User: What is the target?

Reply: It is a PadR family transcriptional regulator from Intestinibacter, possibly just one domain of the protein.

User: The binder is a 92-residue minibinder, and these are the sequences.

Target: MRYETLLKLFFGSEVGPEITINHINEFEDKIRRQLEVLKKYVVQLENAPIYEEAHKYFILTIKFGINSYEAYLKWCKEAKEVLGANIKGEK

Starting binder: SNEEEEEEEAEAKNLFEVAEKSENKKVREIAVGVFDILLVQGYKDELEIVKKIKKEHPDLRKEELESLIKYLEEKIEKNEKIKEKMKEAVKN

Predicted complex (target, then binder):
């Protein structure tokens, strides 16, 4: 996974939950911006009248990226919920 | 991992082929944009965060962060060169 090493640093617990949540927020913000651009590209490609067989694989490549980024966003939400509970002293 | 690198290389090859060979110039331009997002900007964003962590916590996993920074910089440089070749291919 492309961000695997960065995410391992977040879970190291060596910087504490507040700093980790801030880094997750930065990661999430960048992913959201990139995801928006990828979605716009898919719309543009789907509206193009010229559609070659090779473009089918191209669109799948983009959609795989979109699905991966959506999974990252889901993880960001879950991770912040867990780390936020630790800040508040919840288990 | 070797598996992740192989997938990335296949991704890069596919995107380069679209940028070079698609009959639709707009499709070729989108291939460059997708390559930039997936194989350049993602690594730059990761590098930015890792450098920030290193600056804020200079002794935290120093050798691991330095190795990661070096890896990310090398990956970005490689992929930036590929992106520039793709941009040239789009113009043809």
């Amino acid at each position: 996974m492309r961000y695997e090493t960065l995410l391992k640093l977040f879970f190291g617990s060596e910087v504490g939950p507040e700093i980790t949540i801030n880094h997750i927020n930065e990661f999430e913000d960048k992913i959201r911006r990139q995801l928006e651009v990828l979605k716009k590209y898919v719309v543009q490609l789907e509206n193009a009248p010229i559609y070659e067989e090779a473009h089918k694989y191209f669109i799948l490549t983009i959609k795989f990226g979109i699905n991966s980024y959506e999974a990252y966003l889901k993880w960001c939400k879950e991770a912040k919920e867990v780390l936020g509970a630790n800040i508040k002293g919840e288990k | 991992s070797n598996e992740e690198e192989e997938e990335e290389e296949a991704e890069a090859k596919n995107l380069f082929e679209v940028a070079e060979k698609s009959e639709n110039k707009k499709v070729r331009e989108i291939a460059v944009g997708v390559f930039d997002i997936l194989l350049v900007q993602g690594y730059k964003d990761e590098l930015e965060i890792v450098k920030k962590i290193k600056k804020e916590h200079p002794d935290l996993r120093k050798e691991e962060l330095e190795s990661l920074i070096k890896y990310l910089e090398e990956k970005i440089e490689k992929n930036e060169k590929i992106k520039e070749k793709m941009k040239e291919a789009v113009k043809n």

Where is the site?

Reply: It is mostly helical, with hydrophobic target residues such as Leu6, Phe10, Tyr41 and Phe58 alongside polar Glu26, Lys30 and Gln34. All structures and outcomes here come from structure prediction, with no binding measured. Each round changes the parent, the best binder so far.

User: What do p.Ser22Gln and p.Ile49Leu do?

Reply: Binder Ser22, in a loop, grazes target His55, while Ile49 in helix 2 rests against target Leu6, Phe10 and Phe27. Predicted binding is much weaker, and no reliable pose emerges. This patch may need isoleucine's particular branching, though either change could be responsible.

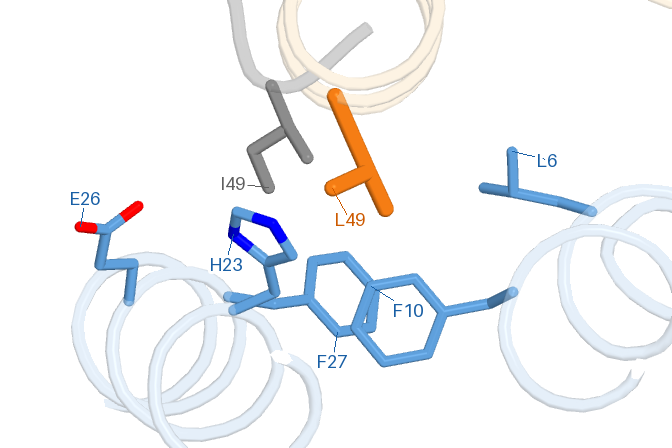
The p.Ile49Leu change near target Leu6, Phe10 and Phe27, with the old side chain gray, the new one orange and target residues blue. Here and below, any dashes link polar atoms that lie close in one sampled model; the discussion ignores those that don't recur across predictions.

User: And p.Val18Thr with p.Leu38Phe?

Reply: Val18 in helix 1 touches target Phe58. Binder Leu38 contacts target Tyr69, and its backbone hydrogen-bonds to target Arg2. Predicted binding is about unchanged, so the parent stays. Phe38 keeps both contacts and adds target Leu38 and Gly65, while Thr18 only brushes target Ala54. Gains and losses may cancel.

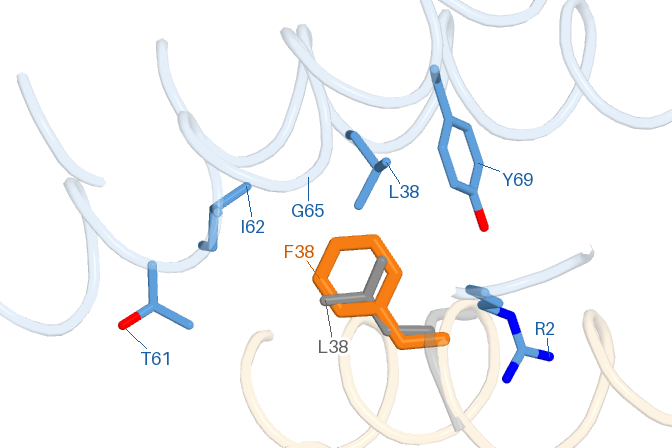
The p.Leu38Phe change with target Arg2, Leu38, Gly65 and Tyr69.

User: What about p.Ser22Thr, p.Asn24Ile and p.Ile30His?

Reply: Loop residues Ser22 and Asn24 skim target His55 and Ile50, respectively. Ile30 in helix 2 nestles among target Tyr41, Leu45 and Phe58. The variant is far inferior by the score and cannot be placed confidently. Polar histidine plausibly suits that greasy patch poorly, although it is not tested alone.

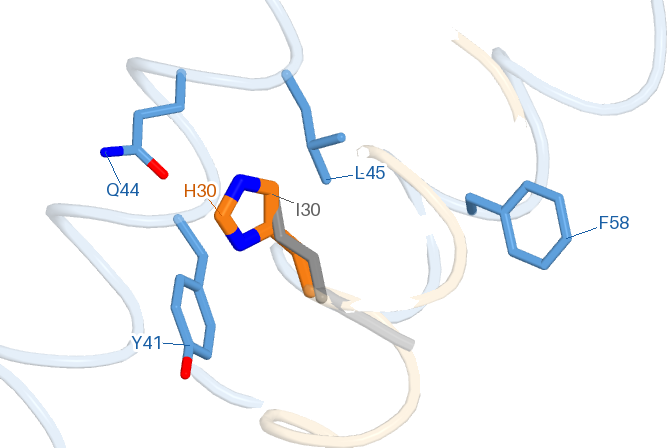
The p.Ile30His change with target Tyr41, Leu45 and Phe58.

User: How do p.Asn14Tyr, p.Val27Ser and p.Ile53Leu fare?

Reply: Binder Asn14 hydrogen-bonds to target Thr61, Val27 contacts target Leu45, His55 and Phe58, and Ile53 meets target His23. This is expected to be a much weaker binder. Its pose is uncertain, but small, polar serine probably gives up valine's hydrophobic packing.

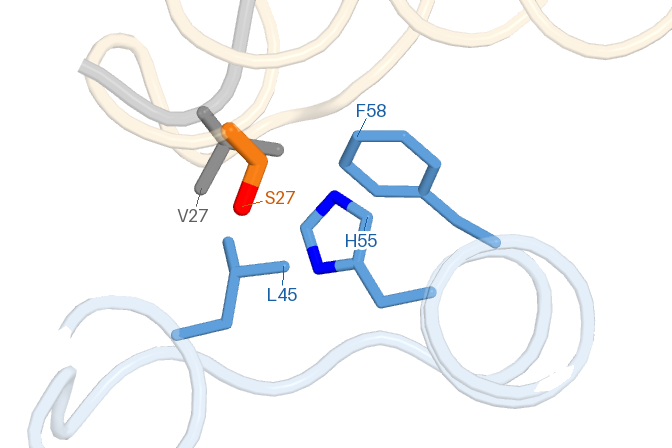
The p.Val27Ser variant laid onto the parent's pose, with target Leu45, His55 and Phe58.

User: Suppose the changes are p.Ser22Gln, p.Val27Gln and p.Ile49Tyr?

Reply: Ser22 lies by target His55, Val27 by target Leu45 and Phe58, and Ile49 by target Leu6, Phe10 and Phe27. Predicted binding is far weaker. Gln22 makes no lasting contact, Gln27 hydrogen-bonds to target His55, and Tyr49 merely grazes target His23. One hydrogen bond seems poor compensation for lost packing on two hydrophobic patches.

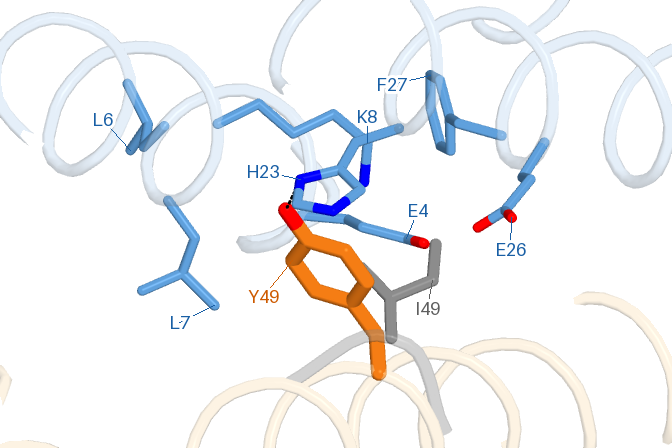
The p.Ile49Tyr change with target Leu6, His23 and Phe27.

User: What happens with p.Asp45Asn, p.His57Tyr and p.Arg61Gly?

Reply: Asp45 in helix 2 packs and forms a salt bridge with target Lys30, and hydrogen-bonds to target Gln34. In the following loop, His57 touches target Val15, and Arg61 brushes target Leu9 and Gly12. By the score, the result is far inferior. Asn45 retains only the Gln34 bond, Tyr57 adds target Ile19 and a bond to Val15's backbone, and Gly61 makes no steady contact. Losing the charge or loosening the loop could be costly.

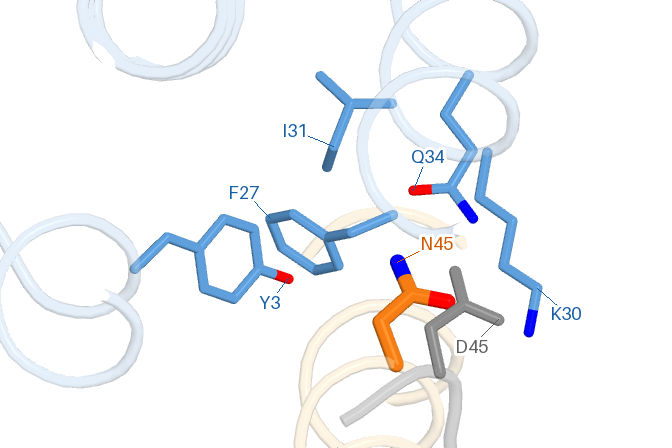
The p.Asp45Asn change with target Lys30 and Gln34.

User: And p.Val18Asn plus p.Val27Gln?

Reply: Both valines lean on target Phe58, and Val27 also reaches target Leu45 and His55. A much weaker binder is expected, with no dependable pose. Polar amides are probably poor partners for that aromatic ring.

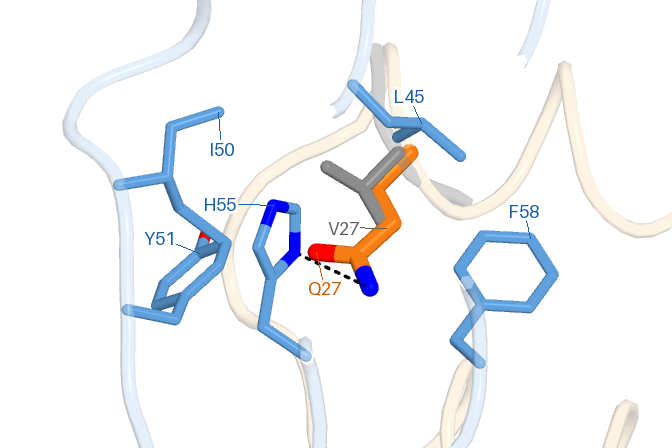
The p.Val27Gln change with target Leu45, His55 and Phe58.

User: What comes of p.Glu46Gln and p.Ile53Trp?

Reply: In helix 2, Glu46 touches target Leu6 and Ile53 touches target His23. The variant is level with the parent by the score and is not kept. Gln46 adds target Tyr3 and a bond to target Arg2's backbone, while Trp53 spreads across target Leu9, Phe10, Val15 and His23. There seems to be room for bulk, though lost polar contacts, including binder Asp45's salt bridge, may offset it.

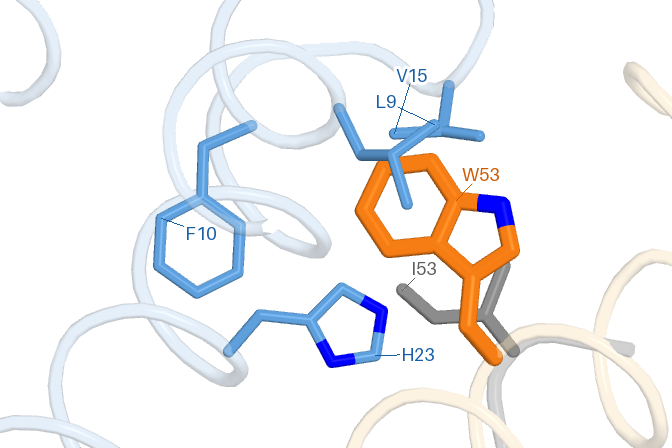
The p.Ile53Trp change with target Leu9, Phe10, Val15 and His23.

User: How about p.Glu48Arg and p.Val50Gln?

Reply: Binder Glu48 forms a salt bridge with target Lys30, and Val50 skims target Leu6. Predicted binding stays much the same, and the parent remains. Arg48 pairs with target Glu26 instead, while Gln50 brushes target Leu6 and Leu9. Having both charges nearby probably lets position 48 switch partners.

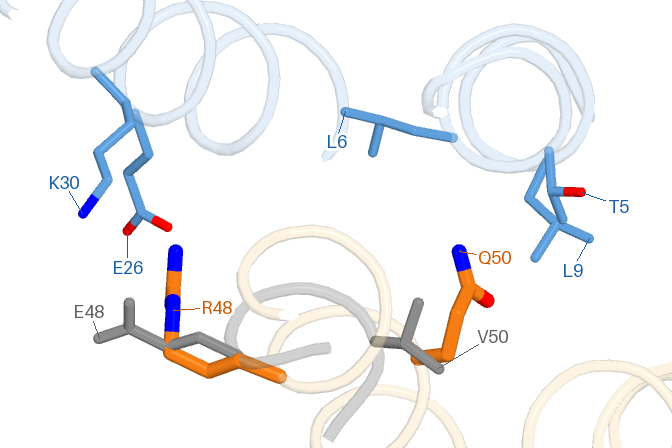
The p.Glu48Arg and p.Val50Gln changes with target Leu6, Leu9, Glu26 and Lys30.

User: What do p.Asn14His and p.Arg61Ala do?

Reply: Asn14 in helix 1 hydrogen-bonds to target Thr61, and Arg61 lightly touches target Leu9 and Gly12. Predicted binding is stronger, and both changes enter the parent. His14 packs against Thr61, Ala61 has no steady contact, and binder Glu11 gains a salt bridge to target Arg2. A compact ring may fit well here, but the credit cannot be divided.

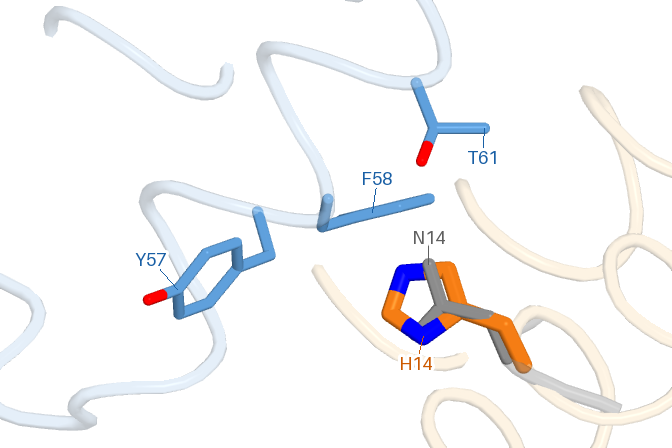
The p.Asn14His change with target Tyr57, Phe58 and Thr61.

User: And p.Glu11Met with p.Asp45Pro?

Reply: Binder Glu11 pairs with target Arg2, and Asp45 with target Lys30 and Gln34. This design is far inferior by the score. Met11 contacts target Phe64, and Pro45 keeps only packing against Lys30. Both salt bridges go, and proline may distort helix 2, since binder Glu46 and Ile49 lose target Leu6.

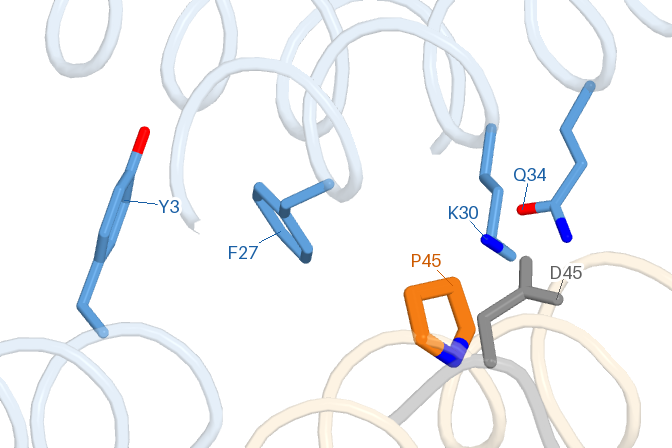
The p.Asp45Pro change with target Lys30 and Gln34.

User: What about p.Leu15Gln and p.Asp45Asn?

Reply: Leu15 in helix 1 lies against target Phe58, while Asp45 engages target Lys30 and Gln34. Predicted binding is much weaker. The pose shifts, Gln15 contacts target Tyr57 and Phe58, and Asn45 loses both polar interactions. Adding polarity beside Phe58 and removing charge beside Lys30 could each contribute.

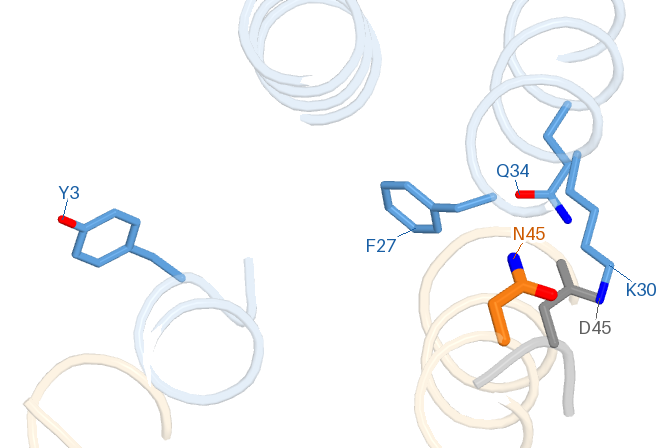
The p.Asp45Asn change with target Tyr3, Phe27, Lys30 and Gln34.

User: How do p.Ile37Gly, p.Glu46Met and p.Leu68Ala turn out?

Reply: Binder Ile37 sits against target Gln34, Val37 and Leu38. Glu46 touches target Leu6 and bonds to its backbone, and Leu68 in helix 3 meets target Thr5. The variant is expected to be a far weaker binder. Met46 contacts target Arg2, Tyr3 and Leu6, and Ala68 still reaches Thr5, but Gly37 hardly touches anything. Glycine likely removes packing and destabilizes helix 2.

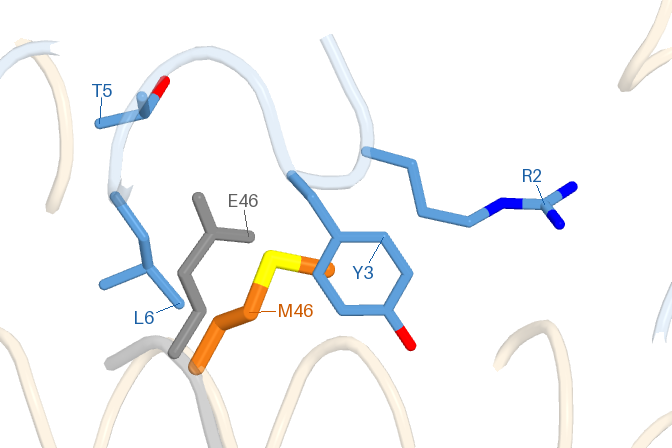
The p.Glu46Met change with target Arg2, Tyr3 and Leu6.

User: Then p.Val18Phe, p.Lys21Asn and p.Tyr43Val?

Reply: Binder Val18 contacts target Phe58, Lys21 has no regular partner, and Tyr43 grazes target Arg2. It is far inferior by the score, and no trustworthy pose appears. Phenylalanine may be too large at 18, where valine-sized threonine appears tolerated.

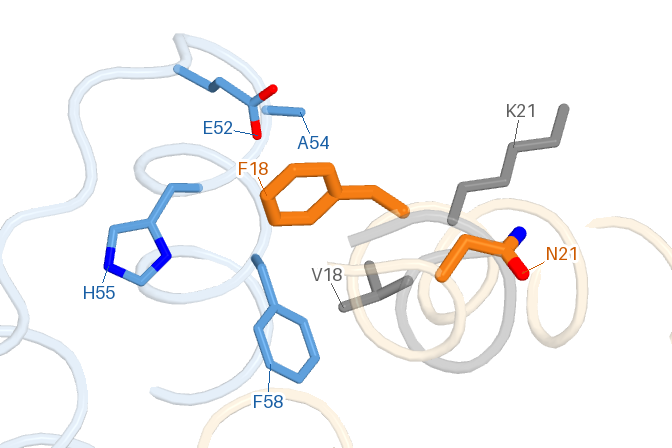
The p.Val18Phe and p.Lys21Asn changes with target Ala54, His55 and Phe58.

User: And p.Ser22His with p.Ile37Gly?

Reply: Ser22 has no steady contact in this parent, while Ile37 packs against target Gln34, Val37 and Leu38. Predicted binding is far weaker. His22 reaches target Ile50, but Gly37 only skims target Gln34 and Tyr69, and binder Val34 loses target Phe58. Again, position 37 seems to need a side chain.

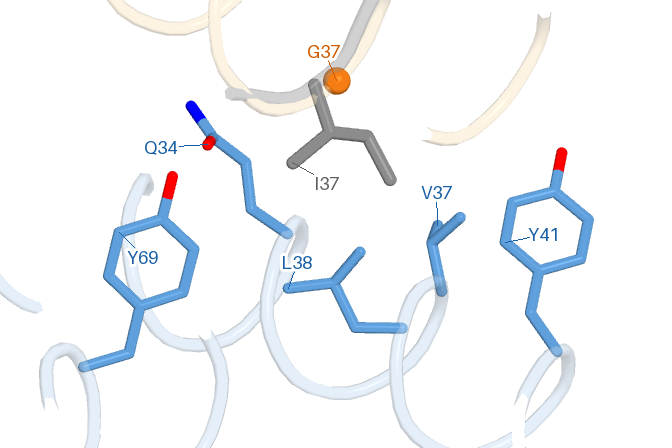
The p.Ile37Gly change with target Gln34, Val37, Leu38 and Tyr69.

User: What if p.Ser22His accompanies p.Ile53Leu?

Reply: Ser22 lacks a partner, and Ile53 touches target Leu9 and His23. A much weaker binder is expected. His22 brushes target His55, and Leu53 trades Leu9 for target Phe10. These small differences do not explain the outcome. Every round replacing Ser22 fares badly, so it may shape its loop, though it never changes alone.

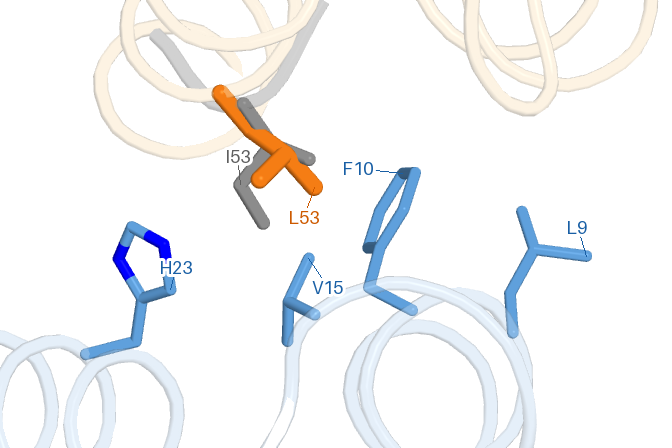
The p.Ile53Leu change with target Leu9, Phe10 and His23.

User: What do p.Glu6Lys, p.Ile37Val and p.Leu60Ser do?

Reply: Glu6 in helix 1 has no steady contact, Ile37 meets target Gln34, Val37 and Leu38, and loop residue Leu60 skims target Ser13, Glu14 and Val15. The variant is superior by the score and becomes the parent. Binder Val37 keeps all three contacts, Lys6 makes none, and Ser60 grazes Glu14. Elsewhere, binder Tyr43 and His57 gain target Arg2 and Ile19, respectively, while Glu11's salt bridge goes. Valine apparently fills the space adequately, but the gain has no clear single cause.

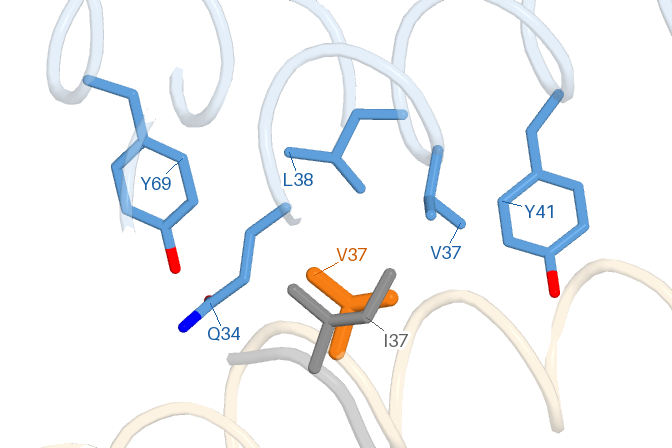
The p.Ile37Val change with target Gln34, Val37 and Leu38.

User: Which design is best overall?

Reply: That one, carrying p.Glu6Lys, p.Asn14His, p.Ile37Val, p.Leu60Ser and p.Arg61Ala. Its predicted binding is much stronger than the starting design's, and its interface is modelled with confidence.

Final binder: SNEEEKEEEAEAKHLFEVAEKSENKKVREIAVGVFDVLLVQGYKDELEIVKKIKKEHPDSAKEELESLIKYLEEKIEKNEKIKEKMKEAVKN

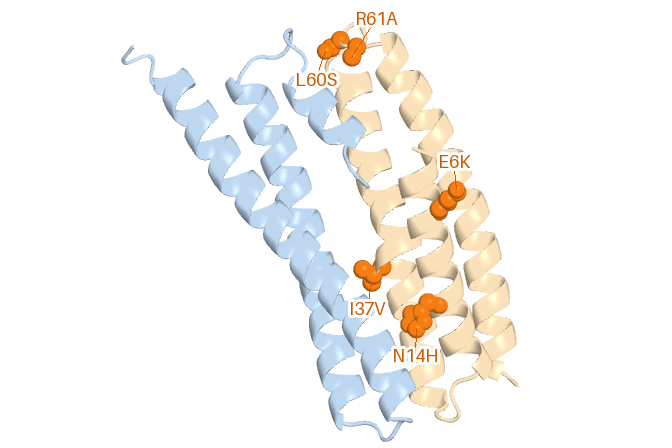
The final complex, with the target pale blue, the binder pale orange and side chains that differ from the start as orange spheres.

User: What does this target want from a binder?

Reply: The predictions favor two hydrophobic clusters. Binder Leu15, Val18, Val27, Ile30, Ala31 and Val34 surround target Phe58, with histidine at 14 against target Tyr57 and Thr61. Binder Ile49 and Ile53 cover the patch around target Phe10. Between the clusters, the predictions favor valine or isoleucine at 37 and aspartate at 45, facing target Lys30 and Gln34, although its salt bridge is absent from the final model. Position 48 appears to accept either charge, and 38 and 53 can take aromatic bulk.

Since changes always come in groups, individual effects are inferences. Still, the predictions favor keeping Ser22 and Ile49, and avoiding polar residues at 15, 27 and 30, amides or large rings at 18, and glycine or proline in helix 2.